The target was the toxin SymE-like domain-containing protein from Enterobacterales.

Target sequence: MSLHYAFQHGDLPELTLTGNELAQAGFTAEALFRIGLYRNGLMLTRLDEDTDIAALLNELDGSETEGADWVGDNGELTLAGDWLTQSGLLGQSLSIEVLLGKITIQAERGNMLA

Starting nanobody, numbered sequentially along its chain: EVQLVESGGGLVQPGGSLTLSCAASGFTVSSYFMAWYRQAPGKKRELVAYITRSGKPNYMKSVKGRFTISRDNAKNSVYLQMNSLRAEDTAVYYCAALESGFRPGYWGQGTLVTVSS

Every structure and outcome here reflects a computed prediction, not a laboratory measurement.

## Variant 1

The starting nanobody was the first reference. Its Phe33, in CDR1, rested against target Trp70, and Thr52, in CDR2, hydrogen-bonded to target Glu30. Mutating Phe33 to Arg and Thr52 to Tyr was a losing move for predicted binding. Arg33 paired with target Asp69 and Tyr52 met target Asp73, but the binder shifted and lost hydrogen bonds elsewhere, which may have outweighed the gains.

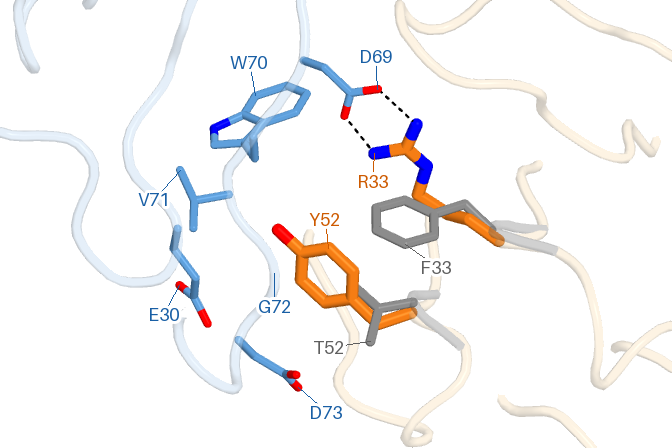
Phe33 to Arg and Thr52 to Tyr near target Glu30, Asp69, Trp70 and Asp73, with old side chains gray, new ones orange and target residues blue. Here and below, any dashes link polar atoms that lie close in one sampled model; only those that persist from model to model count as bonds in the text.

## Variant 2

Tyr59 to Ile changed a CDR2 residue grazing target Asp52 and Ala54, while Gly101 to Arg changed a CDR3 residue with a backbone hydrogen bond to target Asp69. Predicted affinity went down. That bond disappeared and the binder shifted, suggesting that arginine fitted poorly where glycine had let the loop approach closely.

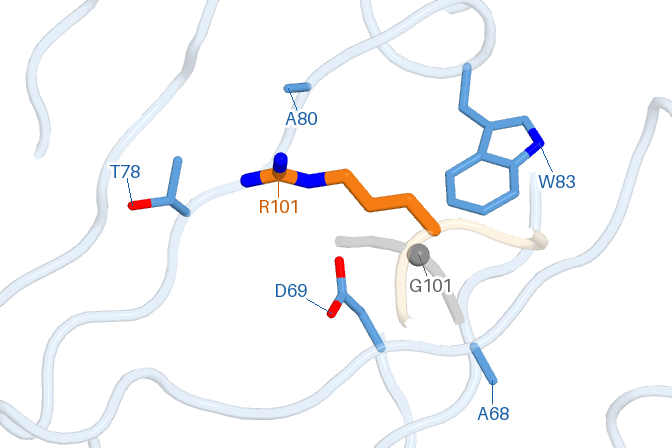
Gly101 to Arg near target Ala68, Asp69 and Trp83.

## Variant 3

Phe102, in CDR3, nestled among target Leu32, Leu57, Ala68, Asp69 and Trp70. The main effect of Phe102 to His was to weaken the modelled interaction. Histidine hydrogen-bonded to the target's Ala68 backbone but packed only against Leu57 and Trp70. A smaller, more polar ring probably suited this largely hydrophobic patch less well.

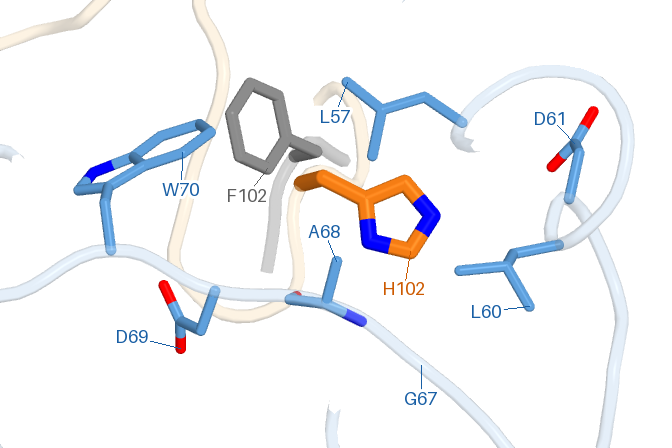
Phe102 to His beside target Leu57, Ala68 and Trp70.

## Variant 4

In CDR2, Tyr50 lay against target Ile53 and Lys56 brushed target Glu30. According to the model, Tyr50 to Leu with Lys56 to Asn probably left recognition intact, and the reference stood. Asn56 made no lasting contact, while leucine still met target Ile53, so that packing apparently needed no aromatic ring.

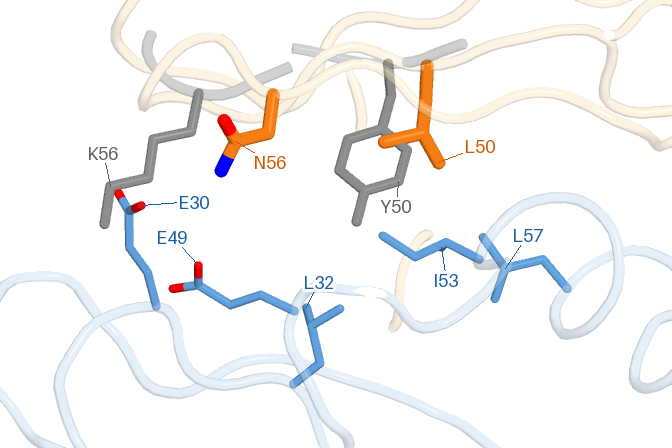
Tyr50 to Leu and Lys56 to Asn near target Glu30, Glu49 and Ile53.

## Variant 5

Phe33 to Leu removed the ring against target Trp70, and Asn58 to Ile replaced a CDR2 residue skimming target Ile53 and Ala54. The pair was neutral for predicted binding and was not kept. Leu33 lost the contact with target Trp70, but Ile58 reached both it and target Ile53, perhaps compensating.

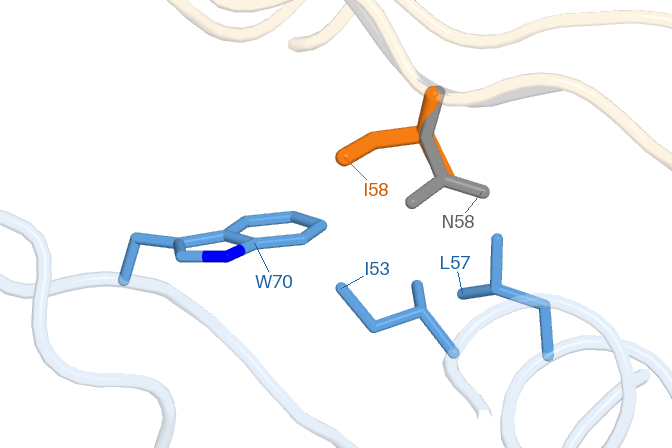
Asn58 to Ile beside target Ile53, Leu57 and Trp70.

## Variant 6

Tyr59 to Asn replaced a ring in only light contact with target Asp52 and Ala54. Computed affinity stayed about level, leaving the reference unchanged. The binder shifted and Asn59 found no steady partner, suggesting that the tyrosine had contributed little.

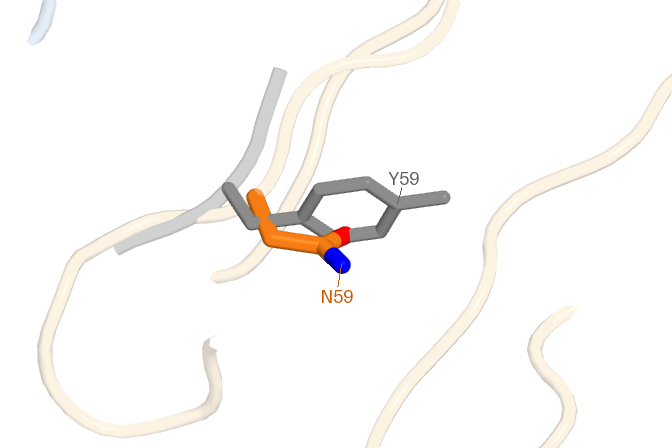
Tyr59 to Asn, with no target residue close enough to draw.

## Variant 7

Tyr50 to Trp enlarged the ring on target Ile53, and Phe102 to Asp replaced the one among target Leu32, Leu57 and Trp70. The result was a much weaker predicted interaction, with no reliable placement of the binder. Burying a carboxylate beside target Asp69 would plausibly be costly, although neither mutation was tested alone.

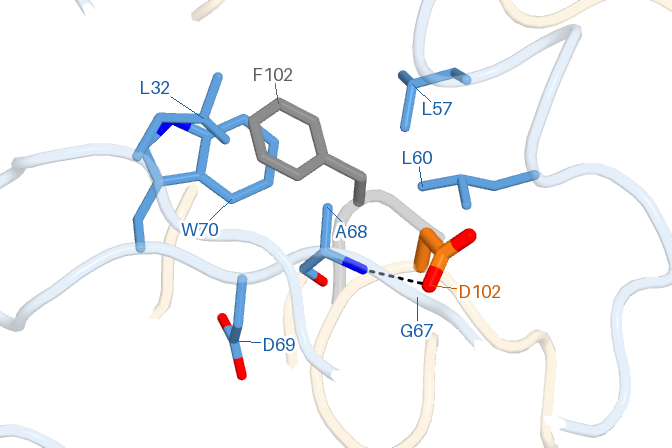
Phe102 to Asp near target Leu32, Leu57, Asp69 and Trp70.

## Variant 8

In CDR2, Arg53 made a salt bridge to target Asp73 and a backbone hydrogen bond to target Glu30, while Asn58 grazed target Ile53 and Ala54. By the model's account, Arg53 to Asp with Asn58 to Tyr probably impaired recognition. The binding geometry became uncertain, so repulsion between Asp53 and the target's acids remained only a possible cause.

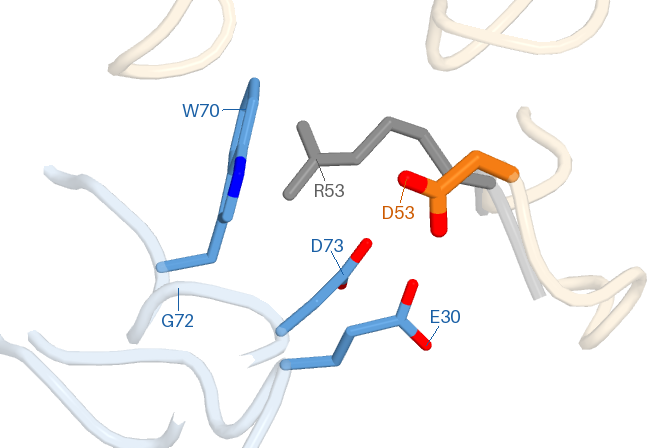
Arg53 to Asp near target Glu30 and Asp73.

## Variant 9

Ser100, in CDR3, hydrogen-bonded to target Asp69. Ser100 to Leu was a winning move for predicted binding, and this variant became the reference. Leucine packed against target Thr78, suggesting that covering this strand surface was worth more than a hydrogen bond competing with water.

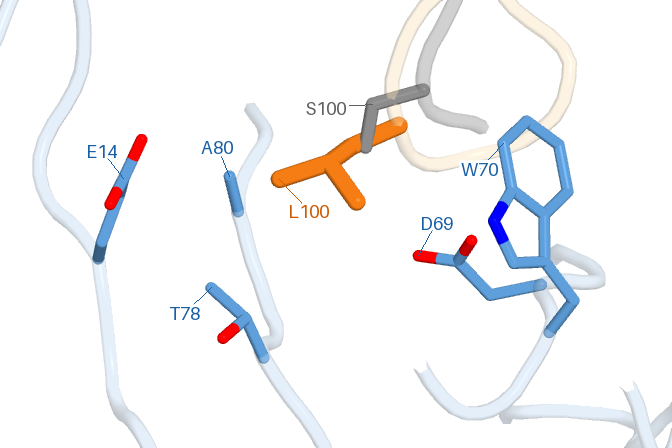
Ser100 to Leu beside target Asp69, Trp70 and Thr78.

## Variant 10

Ser54, in CDR2, held target Glu30 through both backbone and side-chain hydrogen bonds. With Ser54 to Thr, predicted affinity fell. The backbone bond was lost, perhaps because threonine's extra methyl group disturbed the loop's close fit.

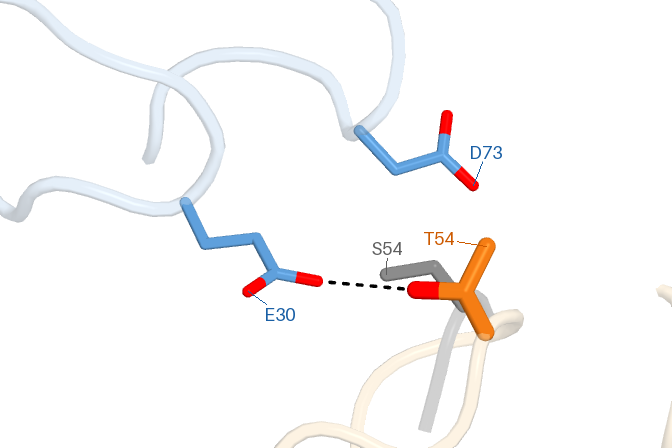
Ser54 to Thr near target Glu30 and Asp73.

## Variant 11

Phe33 to Trp enlarged the ring against target Trp70, and Arg53 to Lys exchanged the cation paired with target Asp73. Together they strengthened the modelled interaction, and both were carried forward. Trp33 spanned target Glu30, Leu32 and Trp70, while Lys53 kept the salt bridge and made a backbone hydrogen bond to target Glu30. Binder Lys56 also paired with target Glu49. The broader ring plausibly helped, but the credit could not be divided.

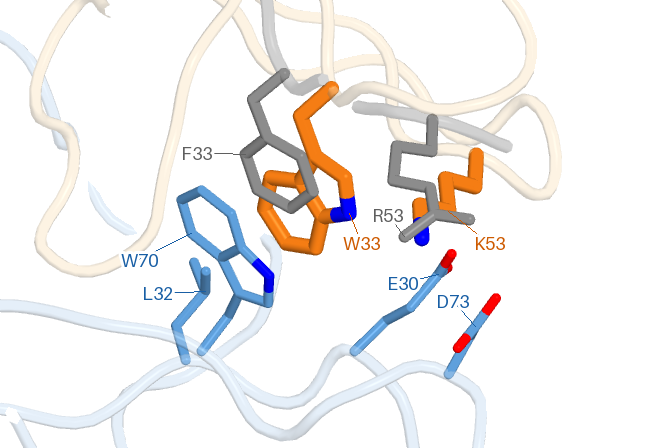
Phe33 to Trp and Arg53 to Lys beside target Glu30, Leu32, Trp70 and Asp73.

## Variant 12

In CDR3, Glu99 brushed target Trp70, and Leu100 now lay across target Asp69, Trp70 and Thr78. The model indicated that Glu99 to Gly with Leu100 to Ser probably impaired recognition severely. No dependable arrangement emerged. Serine reversed an earlier gain, and glycine may also have loosened the loop.

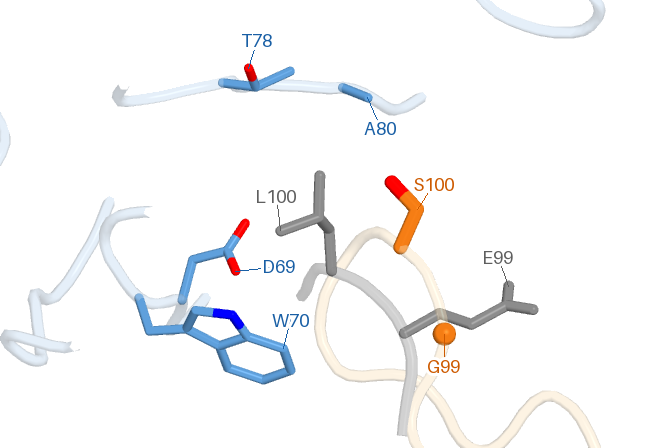
Glu99 to Gly and Leu100 to Ser near target Asp69, Trp70 and Thr78.

## Variant 13

Thr52 to Arg replaced a hydrogen-bond partner of target Glu30, and Phe102 to Trp enlarged the ring in the hydrophobic patch, which now included target Ile53. The pair lost heavily in predicted binding. Arg52 formed a salt bridge with target Glu30, but the binder sat differently, with Trp102 against other target residues, including Ile35, Leu37 and Trp83. Either side chain may have been too bulky for the original fit.

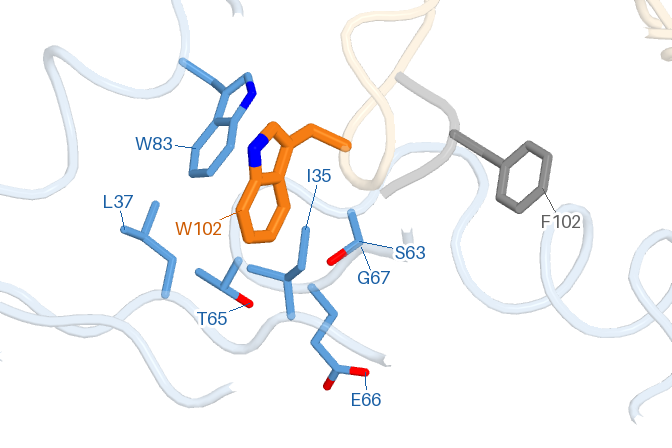
Phe102 to Trp near target Ile35, Leu37 and Trp83.

## Variant 14

Lys56 to Asp reversed the charge paired with target Glu49, and Phe102 to Leu removed the ring beside target Leu57 and Trp70. Predicted affinity dropped sharply, and the binder could not be placed with confidence. Charge repulsion and poorer filling of the patch were both plausible causes.

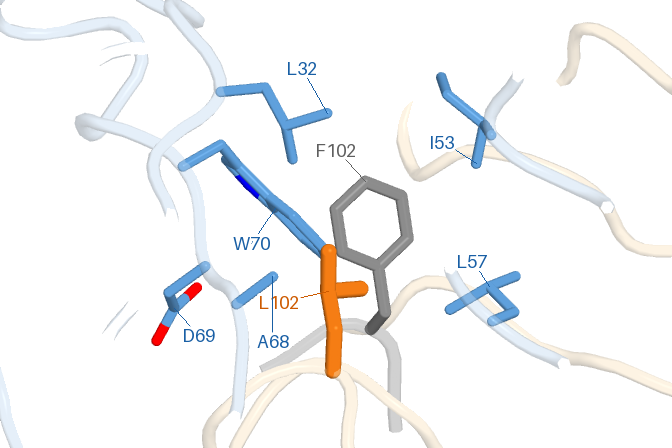
Phe102 to Leu near target Leu32, Ile53, Leu57 and Trp70.

## Variant 15

Phe102 to Val, made alone, shortened the side chain amid target Leu32, Ile53, Leu57 and Trp70. Its effect was to weaken the computed interaction greatly, leaving no trustworthy geometry. Hydrophobicity alone was apparently insufficient without phenylalanine's reach and flat face.

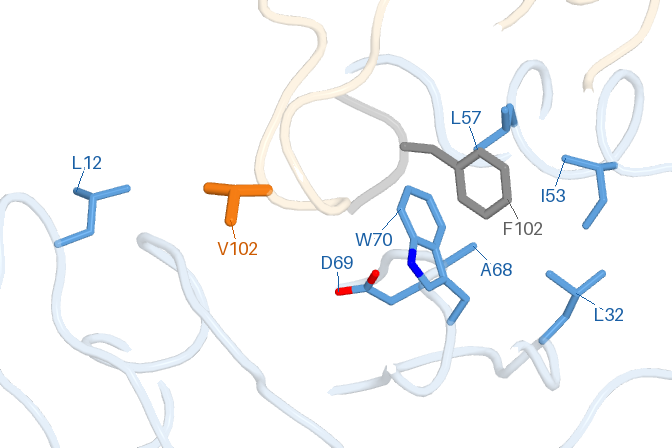
Phe102 to Val near target Leu32, Ile53, Leu57 and Trp70.

## Variant 16

Ser54 to His replaced a hydrogen-bond partner of target Glu30, alongside Phe102 to Val in the hydrophobic patch. In the model's view, recognition was probably much impaired. The binder adopted another orientation, with His54 on target Trp70 and Val102 on target Leu60. Valine alone had already been very damaging, so histidine's share was unclear.

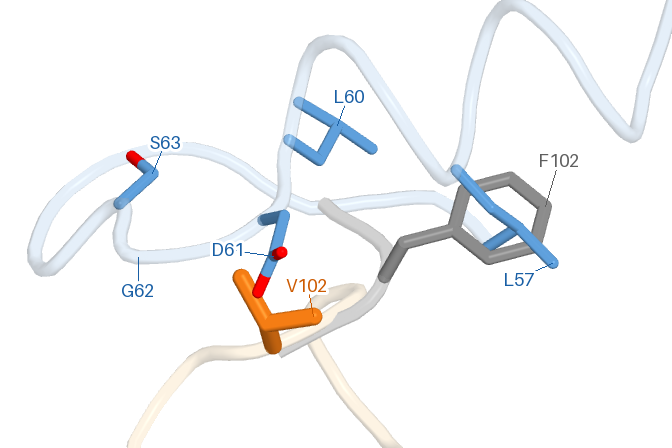
Phe102 to Val near target Leu57, Leu60 and Asp61.

## Variant 17

In CDR2, Thr52 packed against and hydrogen-bonded to target Glu30, whereas Pro57 had no stable target contact. Thr52 to Ser with Pro57 to Thr came out ahead in predicted binding and became the reference. Ser52 kept the hydrogen bond, Thr57 found no steady partner, and binder Asn58 gained packing against target Ile53. The loop may have settled more comfortably, but the contacts did not clearly explain the gain.

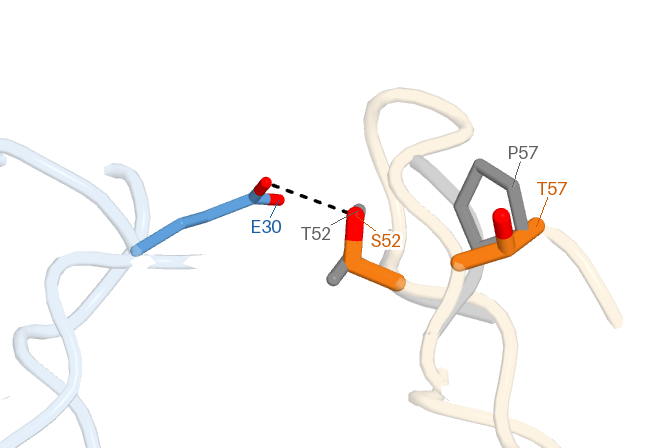
Thr52 to Ser and Pro57 to Thr, shown with target Glu30.

## What the predictions favored

Variant 17 was the best design, with a confidently modelled interface and far better predicted binding than the start. It carried Phe33 to Trp, Thr52 to Ser, Arg53 to Lys, Pro57 to Thr and Ser100 to Leu.

Final sequence: EVQLVESGGGLVQPGGSLTLSCAASGFTVSSYWMAWYRQAPGKKRELVAYISKSGKTNYMKSVKGRFTISRDNAKNSVYLQMNSLRAEDTAVYYCAALELGFRPGYWGQGTLVTVSS

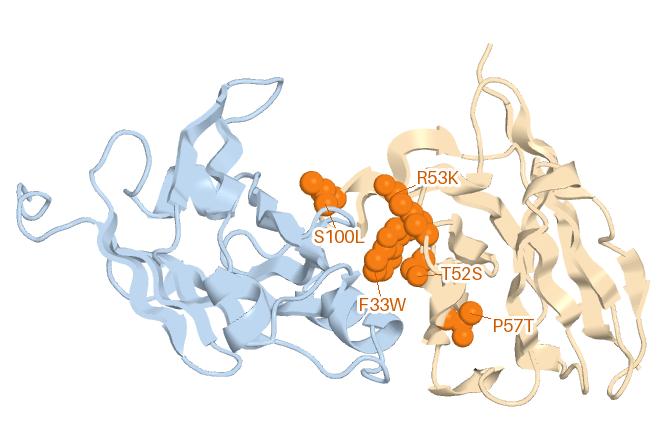
The final complex, with the target pale blue, the binder pale orange and side chains that differ from the start as orange spheres.

The predictions favored a hydrophobic center edged by partners for the target's acids. Binder Phe102 occupied the patch formed by target Leu32, Ile53, Leu57 and Trp70, and every variant replacing it fared worse. Leucine at binder position 100 extended the packing to target Thr78, while tryptophan at 33, introduced together with Lys53, covered target Leu32 and Trp70.

Around this center, the preferred binder had small hydroxyl side chains at 52 and 54 for target Glu30, and glycine at 101 for a backbone bond to target Asp69. Its lysines at 44, 53 and 56 met target Asp61, Asp73 and Glu49, respectively. Binder positions 50, 58 and 59 tolerated some change. The predictions argued against even a threonine at 54 and, on the less certain evidence of paired mutations, against bulk at 52 or 101, acids at 53 or 56, and glycine at 99.